Client: What is the target, and where does the binder sit?

Consultant: It is a YdhG-like domain-containing protein from Saccharophagus degradans, possibly just one domain of it. The site is mostly loops and strands. All structures and effects on binding here are computed estimates, untested by experiment.

Client: Here is the target: MTAKLVIPAPPLEIQLKLDTYPAAARKMLLALRAQIFTCAHNLTITDLVESQKWGEAAYSCKSGSTLRIDYKASNPDYCAVYFHCQSKLVATFKALYGDTFKYEGKRAILLPIAHAIPEQLNHCIRLALQYHQVKHLPLLGA

And the starting minibinder, of 89 residues: GEEEEEEEELSPELYKKLKEHIISKRPKDFIEEYLQENGIESEFKTEEDYRALIEELKNRKDFKKFIKDAVEDFKEQLEEEIEEEEEEQ

Here is the predicted structure of the unmutated complex.
Amino acid sequence: MTAKLVIPAPPLEIQLKLDTYPAAARKMLLALRAQIFTCAHNLTITDLVESQKWGEAAYSCKSGSTLRIDYKASNPDYCAVYFHCQSKLVATFKALYGDTFKYEGKRAILLPIAHAIPEQLNHCIRLALQYHQVKHLPLLGA
Amino acid sequence: GEEEEEEEELSPELYKKLKEHIISKRPKDFIEEYLQENGIESEFKTEEDYRALIEELKNRKDFKKFIKDAVEDFKEQLEEEIEEEEEEQ
Repeated sequence: MTAKLVIPAPPLEIQLKLDTYPAAARKMLLALRAQIFTCAHNLTITDLVESQKWGEAAYSCKSGSTLRIDYKASNPDYCAVYFHCQSKLVATFKALYGDTFKYEGKRAILLPIAHAIPEQLNHCIRLALQYHQVKHLPLLGA
Repeated sequence: GEEEEEEEELSPELYKKLKEHIISKRPKDFIEEYLQENGIESEFKTEEDYRALIEELKNRKDFKKFIKDAVEDFKEQLEEEIEEEEEEQ
């Protein structure tokens, strides 16, 4: 039985950075943030830590690989979900979902700000949050 | 024509500059990420501890790749931080 989901307010440094972004990017990043907390809750993860690392909102827990979300002015049409480039995550996402997502190398899913977030991203977040539990399985157990 | 200085994205001198910035200014963030991605729980609490661990690991192949990936992933952030520091001087 899981506790009731409560999504905390962003830490001050994350909120301040979000406030510098275009409104549409901020809205998408807040939606991505909510998805990360929801995924962690549904996975019964109780040690999710939200911090700012390298100027990006970062999400870590013992079972997972750290994921980050951000907006870059150099790529203004997209928000990004970053995954560690040494992990199998993005390679697995490419194998599972192909052109459902736009990718940046081995480290990112790029999300067009003008479009809805694809539902399949939820599975990508879950795999990141469980990474150390599944990292030795083909396609991360998917 | 016009002299255009295109900085190579990861020239050896740019790489060294960015790597040294990570080690001097962000040793905690870097080491905690390394430990997290290797599934290792950290008990280190001071920057001195993190710097000592960096020195211990610096010649390992996996650690060198981890630094290189961090420089590539955070290149823009690192360059901005260096520029801000240089402007304050």

Which parts meet?

Consultant: Binder I22, R26, F74, Q77 and L78 gather around target W54. The binder's helix 2 hydrogen-bonds to the target loop spanning C61 to T66, while its helix 4 lies against target H84, C85, Q86 and R107.

Client: The first round is Q77→L, where the binder's glutamine in helix 4 rests on target W54. How does predicted affinity compare with the start?

Consultant: It is higher, so the mutation is kept. Leucine still rests on W54, and binder D29 and F30 now join it, while L78 draws away. A nonpolar side chain probably suits the broad indole ring better than an amide does.

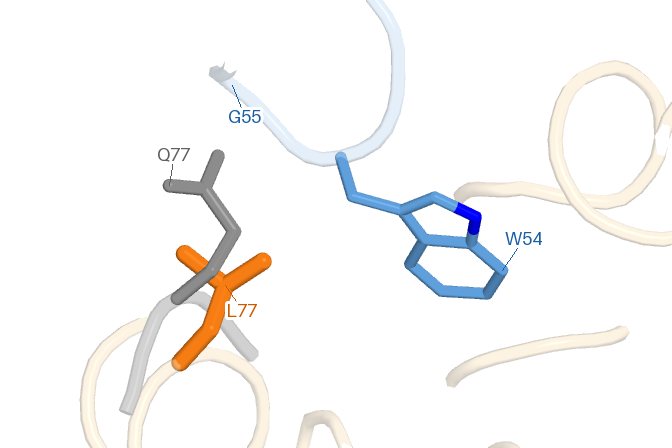
Q77→L beside target W54 and G55, with the old side chain gray, the new one orange and target residues blue. Dashes in these pictures mark polar contacts in a single prediction; the description keeps to bonds found in a majority of the models.

Client: Binder E4 has no steady target contact, and I22 in helix 1 leans on target W54. In what direction, if any, would E4→F with I22→V move binding?

Consultant: Sharply downward, in the prediction. F4 stays clear of the target, V22 only grazes W54, and binder D29 loses its hold there. The shorter valine may loosen the cluster around the ring, though the mutations are not separated.

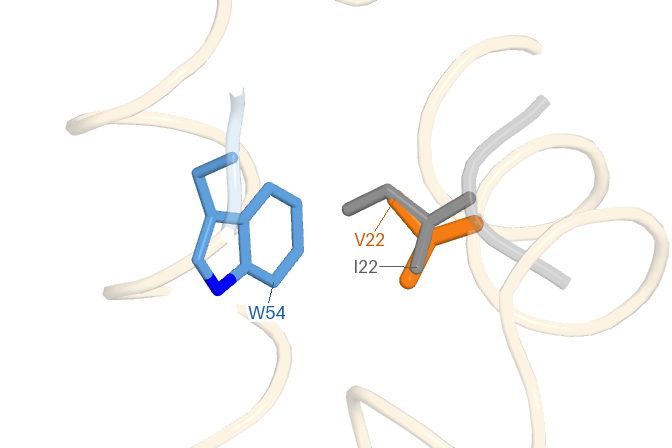
I22→V beside target W54.

Client: G1, at the binder's tip, makes no lasting contact. Does G1→S bind more tightly than the best design so far?

Consultant: No, predicted binding is essentially unchanged, and glycine stays. Serine makes no lasting contact either.

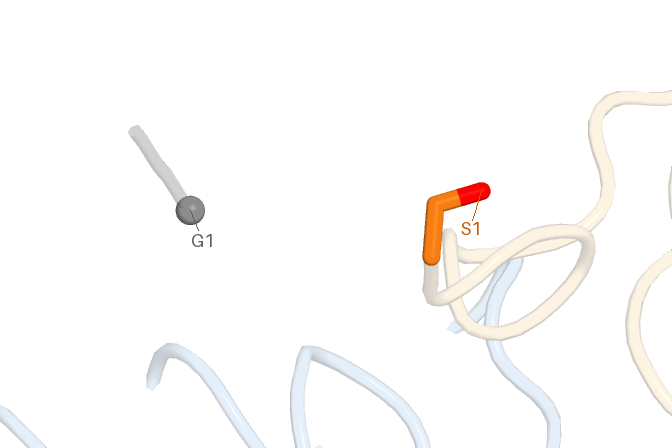
G1→S, with the old binder laid onto the new pose and no target residue close enough to draw.

Client: Binder E33 in helix 2 now hydrogen-bonds to target W54 and H84 and lies against the latter. How does E33→S compare?

Consultant: It falls short in predicted affinity. Serine merely brushes H84 and makes neither bond, presumably because it lacks glutamate's reach.

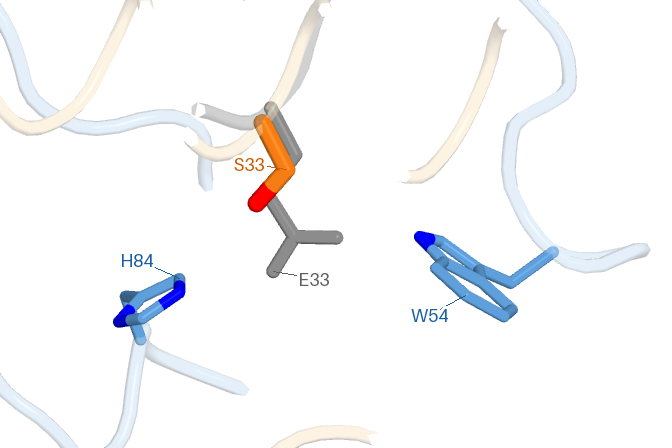
E33→S with target W54 and H84.

Client: Binder E6 is in a loop with no regular target contact. Which way, if any, would E6→Q move binding?

Consultant: It is expected to stay put, so E6 remains. Glutamine also misses the target, and the charge here seems to matter little.

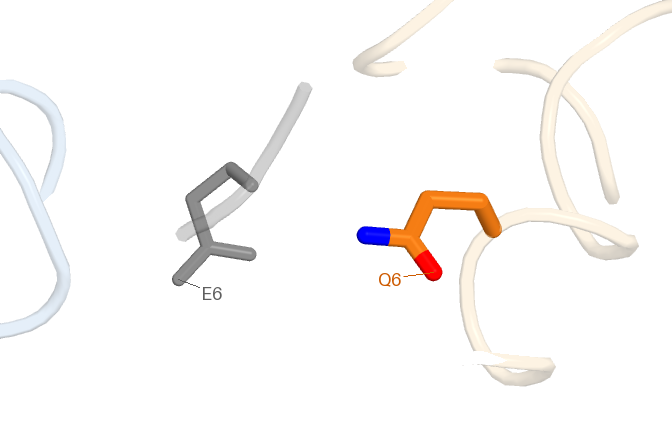
E6→Q, with the old binder laid onto the new pose and no target residue close enough to draw.

Client: R26, in a binder loop, lies against target W54. Does R26→Y bind more tightly?

Consultant: No, predicted binding is far weaker, and no reliable binding arrangement emerges. Arginine can lay its flexible chain and positive charge against an indole, which a rigid tyrosine may be unable to imitate.

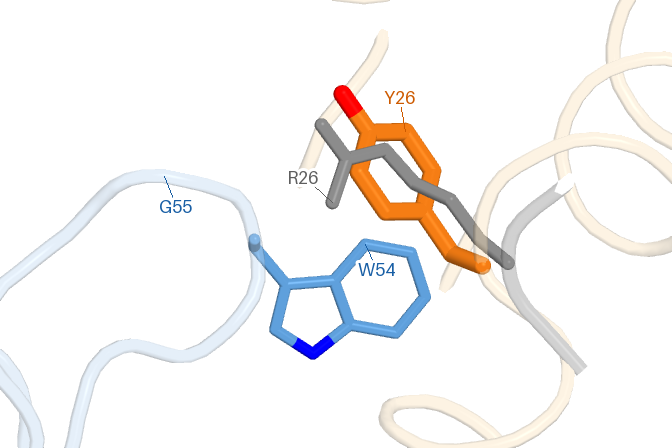
R26→Y near target W54 and G55.

Client: Binder L78 in helix 4 now hardly reaches target W54. How does L78→G compare with the best design so far?

Consultant: It falls far short in the prediction, with the binder's placement uncertain. So faint a contact does not explain that. Glycine may destabilize the helix or remove packing within the binder.

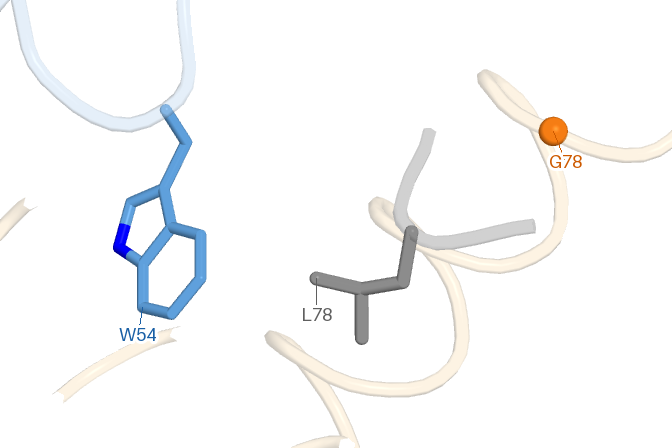
L78→G near target W54, with the variant laid onto the earlier design's pose.

Client: Binder E37 in helix 2 hydrogen-bonds to target S65 and the T66 backbone, and nestles against S65 and H84. Where would E37→D move binding?

Consultant: Steeply downward, as modelled, leaving no trustworthy docked position. Aspartate keeps the charge but is one carbon shorter, which suggests that the carboxylate must reach a precise spot.

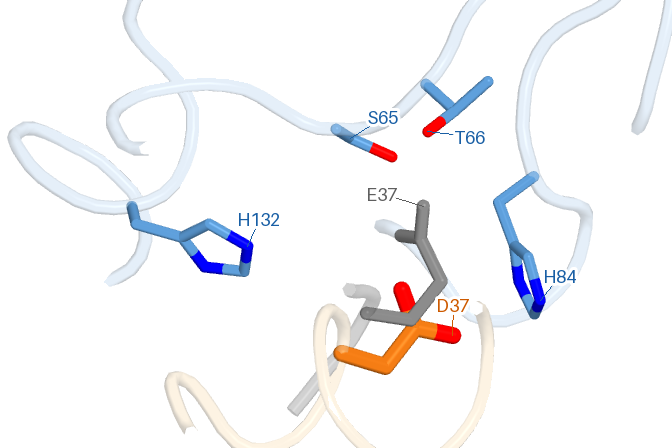
E37→D with target S65, T66, H84 and H132.

Client: Binder F74 in helix 4 presses against target W54 and R68. Does F74→V bind more tightly?

Consultant: No, it is predicted to be much weaker, and the complex cannot be placed with confidence. Valine lacks a flat ring to offer W54, and its branching near the backbone may also suit the helix poorly.

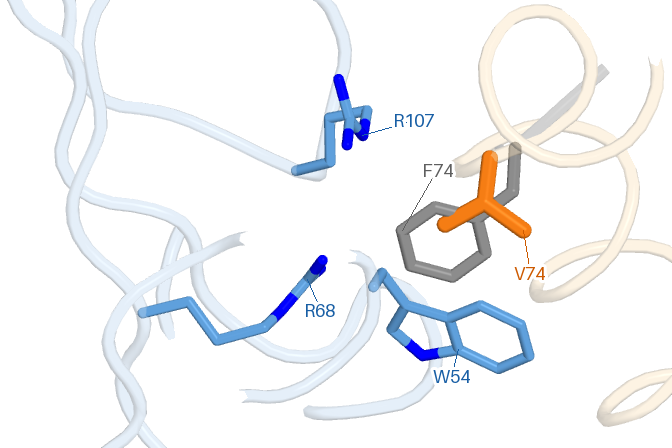
F74→V with target W54, R68 and R107.

Client: Returning to binder E37, with its bonds to target S65 and T66, how does E37→I compare?

Consultant: Its predicted affinity is lower. Isoleucine touches target H84, S87 and Y131, and binder Q36 picks up contact with S65 and T66, but binder E33 loses its bond to H84. Nonpolar packing apparently cannot replace glutamate's hydrogen bonds.

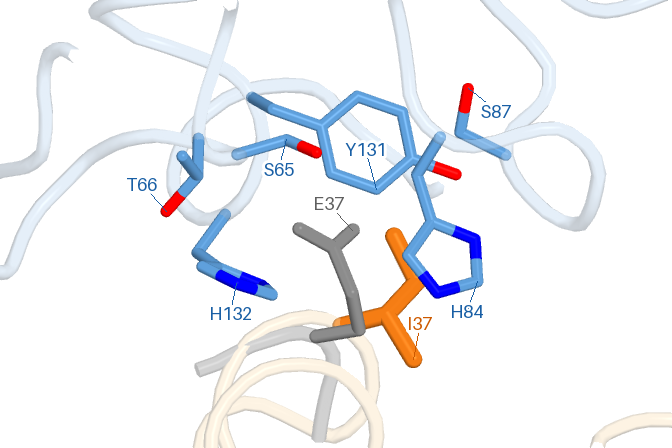
E37→I with target S65, T66, H84, S87, Y131 and H132.

Client: G39, in a binder loop, just skims target H132. In what direction would G39→Q move binding?

Consultant: Upward, by prediction, and it joins L77 in the best design so far. Glutamine lies against H132 and hydrogen-bonds to target K135, while binder D73 gains contact with target C85. A long polar side chain seems to reach partners that glycine cannot.

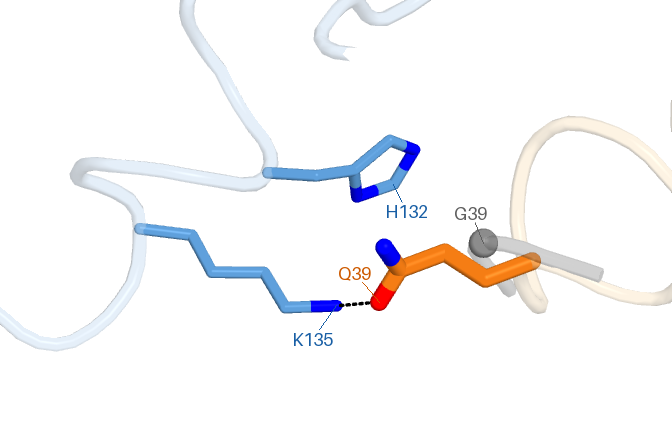
G39→Q with target H132 and K135.

Client: Binder Q36 in helix 2 hydrogen-bonds to the backbone of target C61 and G64, and through its own backbone to H132. Does Q36→N bind more tightly?

Consultant: No, computed binding is about the same, so Q36 stays. Asparagine keeps those bonds and adds others to target T66. Either amide appears to serve, and extra bonds need not bring a gain.

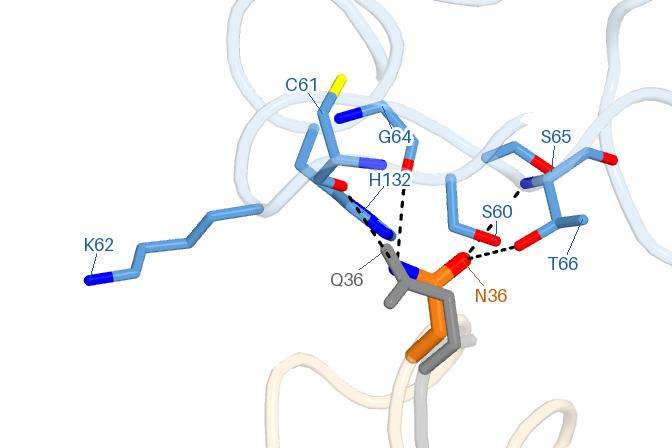
Q36→N with target S60, C61, K62, G64, S65, T66 and H132.

Client: Binder E43 is in a loop without steady target contact, and F74 meets target W54 and R68. How does E43→N with F74→H compare?

Consultant: It outperforms the best design so far in predicted affinity, and both mutations are carried forward. N43 stays off the target, while H74 holds W54 but no longer R68. Histidine retains a flat ring, unlike valine, which may be why it is tolerated. The contacts do not explain the gain, and neither mutation can be credited alone.

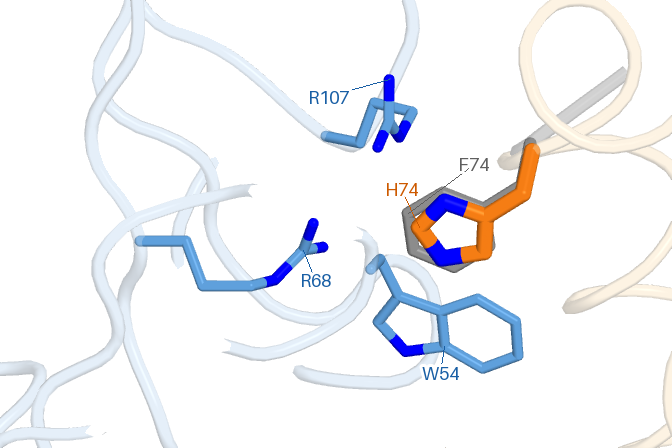
F74→H with target W54, R68 and R107.

Client: In binder helix 4, D69 touches target C85 and hydrogen-bonds to Q86, while D73 touches C85 and forms a salt bridge with R107. Which way would D69→Y with D73→Q move binding?

Consultant: The prediction points downward. Y69 lies on C85 and Q86 without the hydrogen bond. Q73 bonds to target F83, H84, C85 and R107, but the salt bridge is gone, and binder H74 gains a bond to W54. Losing the acids near R107 may outweigh these additions, though either mutation could be responsible.

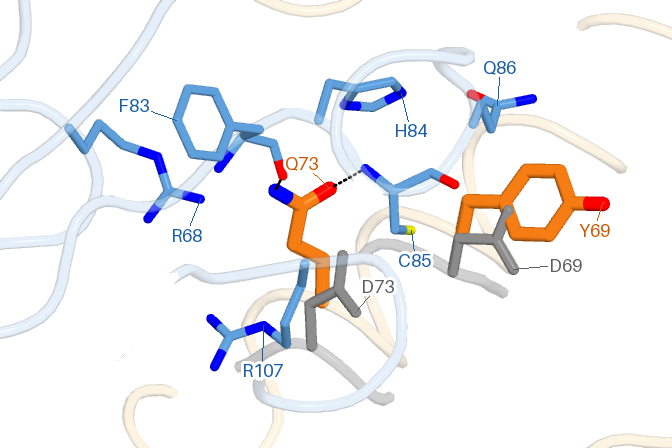
D73→Q and D69→Y with target R68, F83, H84, C85, Q86 and R107.

Client: Binder E37 still bonds to target S65 and T66. On this updated design, does E37→I bind more tightly?

Consultant: No, modelled binding is again weaker. Isoleucine touches target H84 and Y131, binder Q36 again picks up S65 and T66, and the bond from binder E33 to H84 disappears. The repeat supports a need for glutamate.

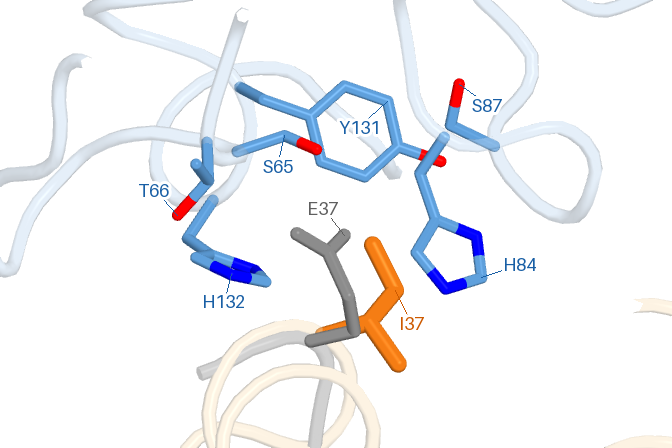
E37→I with target S65, T66, H84, S87, Y131 and H132.

Client: How does E37→K with D73→Q compare, given those bonds from E37 and the salt bridge from D73 to target R107?

Consultant: It falls far short in predicted affinity, with no dependable arrangement of the complex. Lysine reverses the charge and cannot accept hydrogen bonds, and glutamine cannot form a salt bridge. Both may contribute.

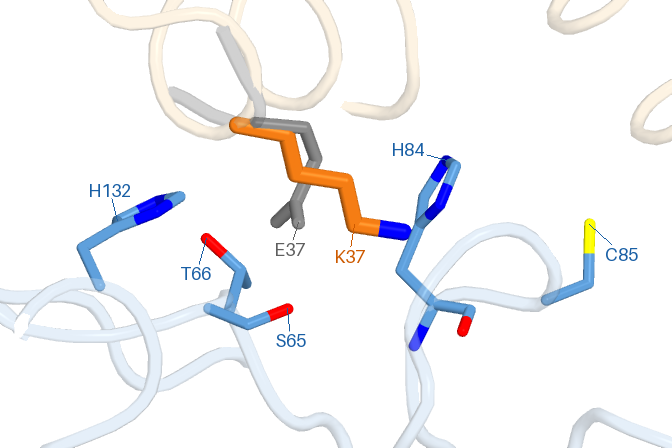
E37→K with target S65, T66, H84, C85 and H132, with the variant laid onto the earlier design's pose.

Client: Which design is best overall?

Consultant: The one carrying Q77→L, G39→Q, E43→N and F74→H. It is predicted to bind far better than the start, with a confidently modelled interface.

Its sequence is: GEEEEEEEELSPELYKKLKEHIISKRPKDFIEEYLQENQIESNFKTEEDYRALIEELKNRKDFKKFIKDAVEDHKELLEEEIEEEEEEQ

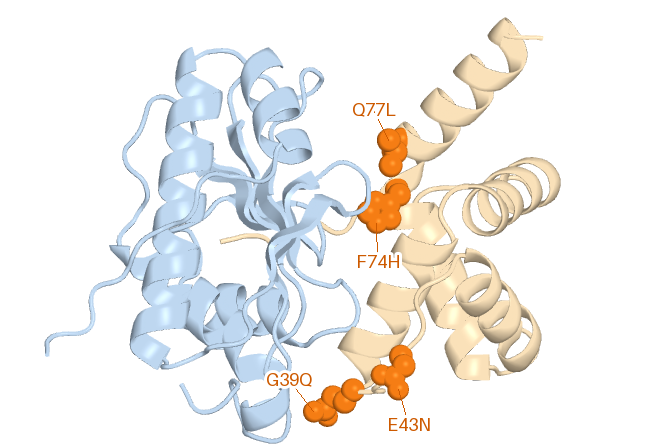
The whole final complex, with the target pale blue, the binder pale orange and side chains that differ from the start as orange spheres.

Client: What does this target want from a binder?

Consultant: The predictions favor enclosing target W54 with binder leucine at 77, arginine at 26, a flat ring at 74 and probably isoleucine at 22, supported by D29 and F30.

Elsewhere they favor polar side chains of the right length: glutamate at 33 for target W54 and H84, glutamate at 37 for S65 and T66, an amide at 36 for the loop backbone, and glutamine at 39 for H132 and K135. Aspartates at 69 and 73, facing target Q86 and R107, look worth keeping, on evidence from paired mutations only.

They argue against shortening 33 or 37, making 37 nonpolar, and placing tyrosine at 26 or valine at 74. Glycine at 78 is also disfavored, although the leucine there hardly meets the target.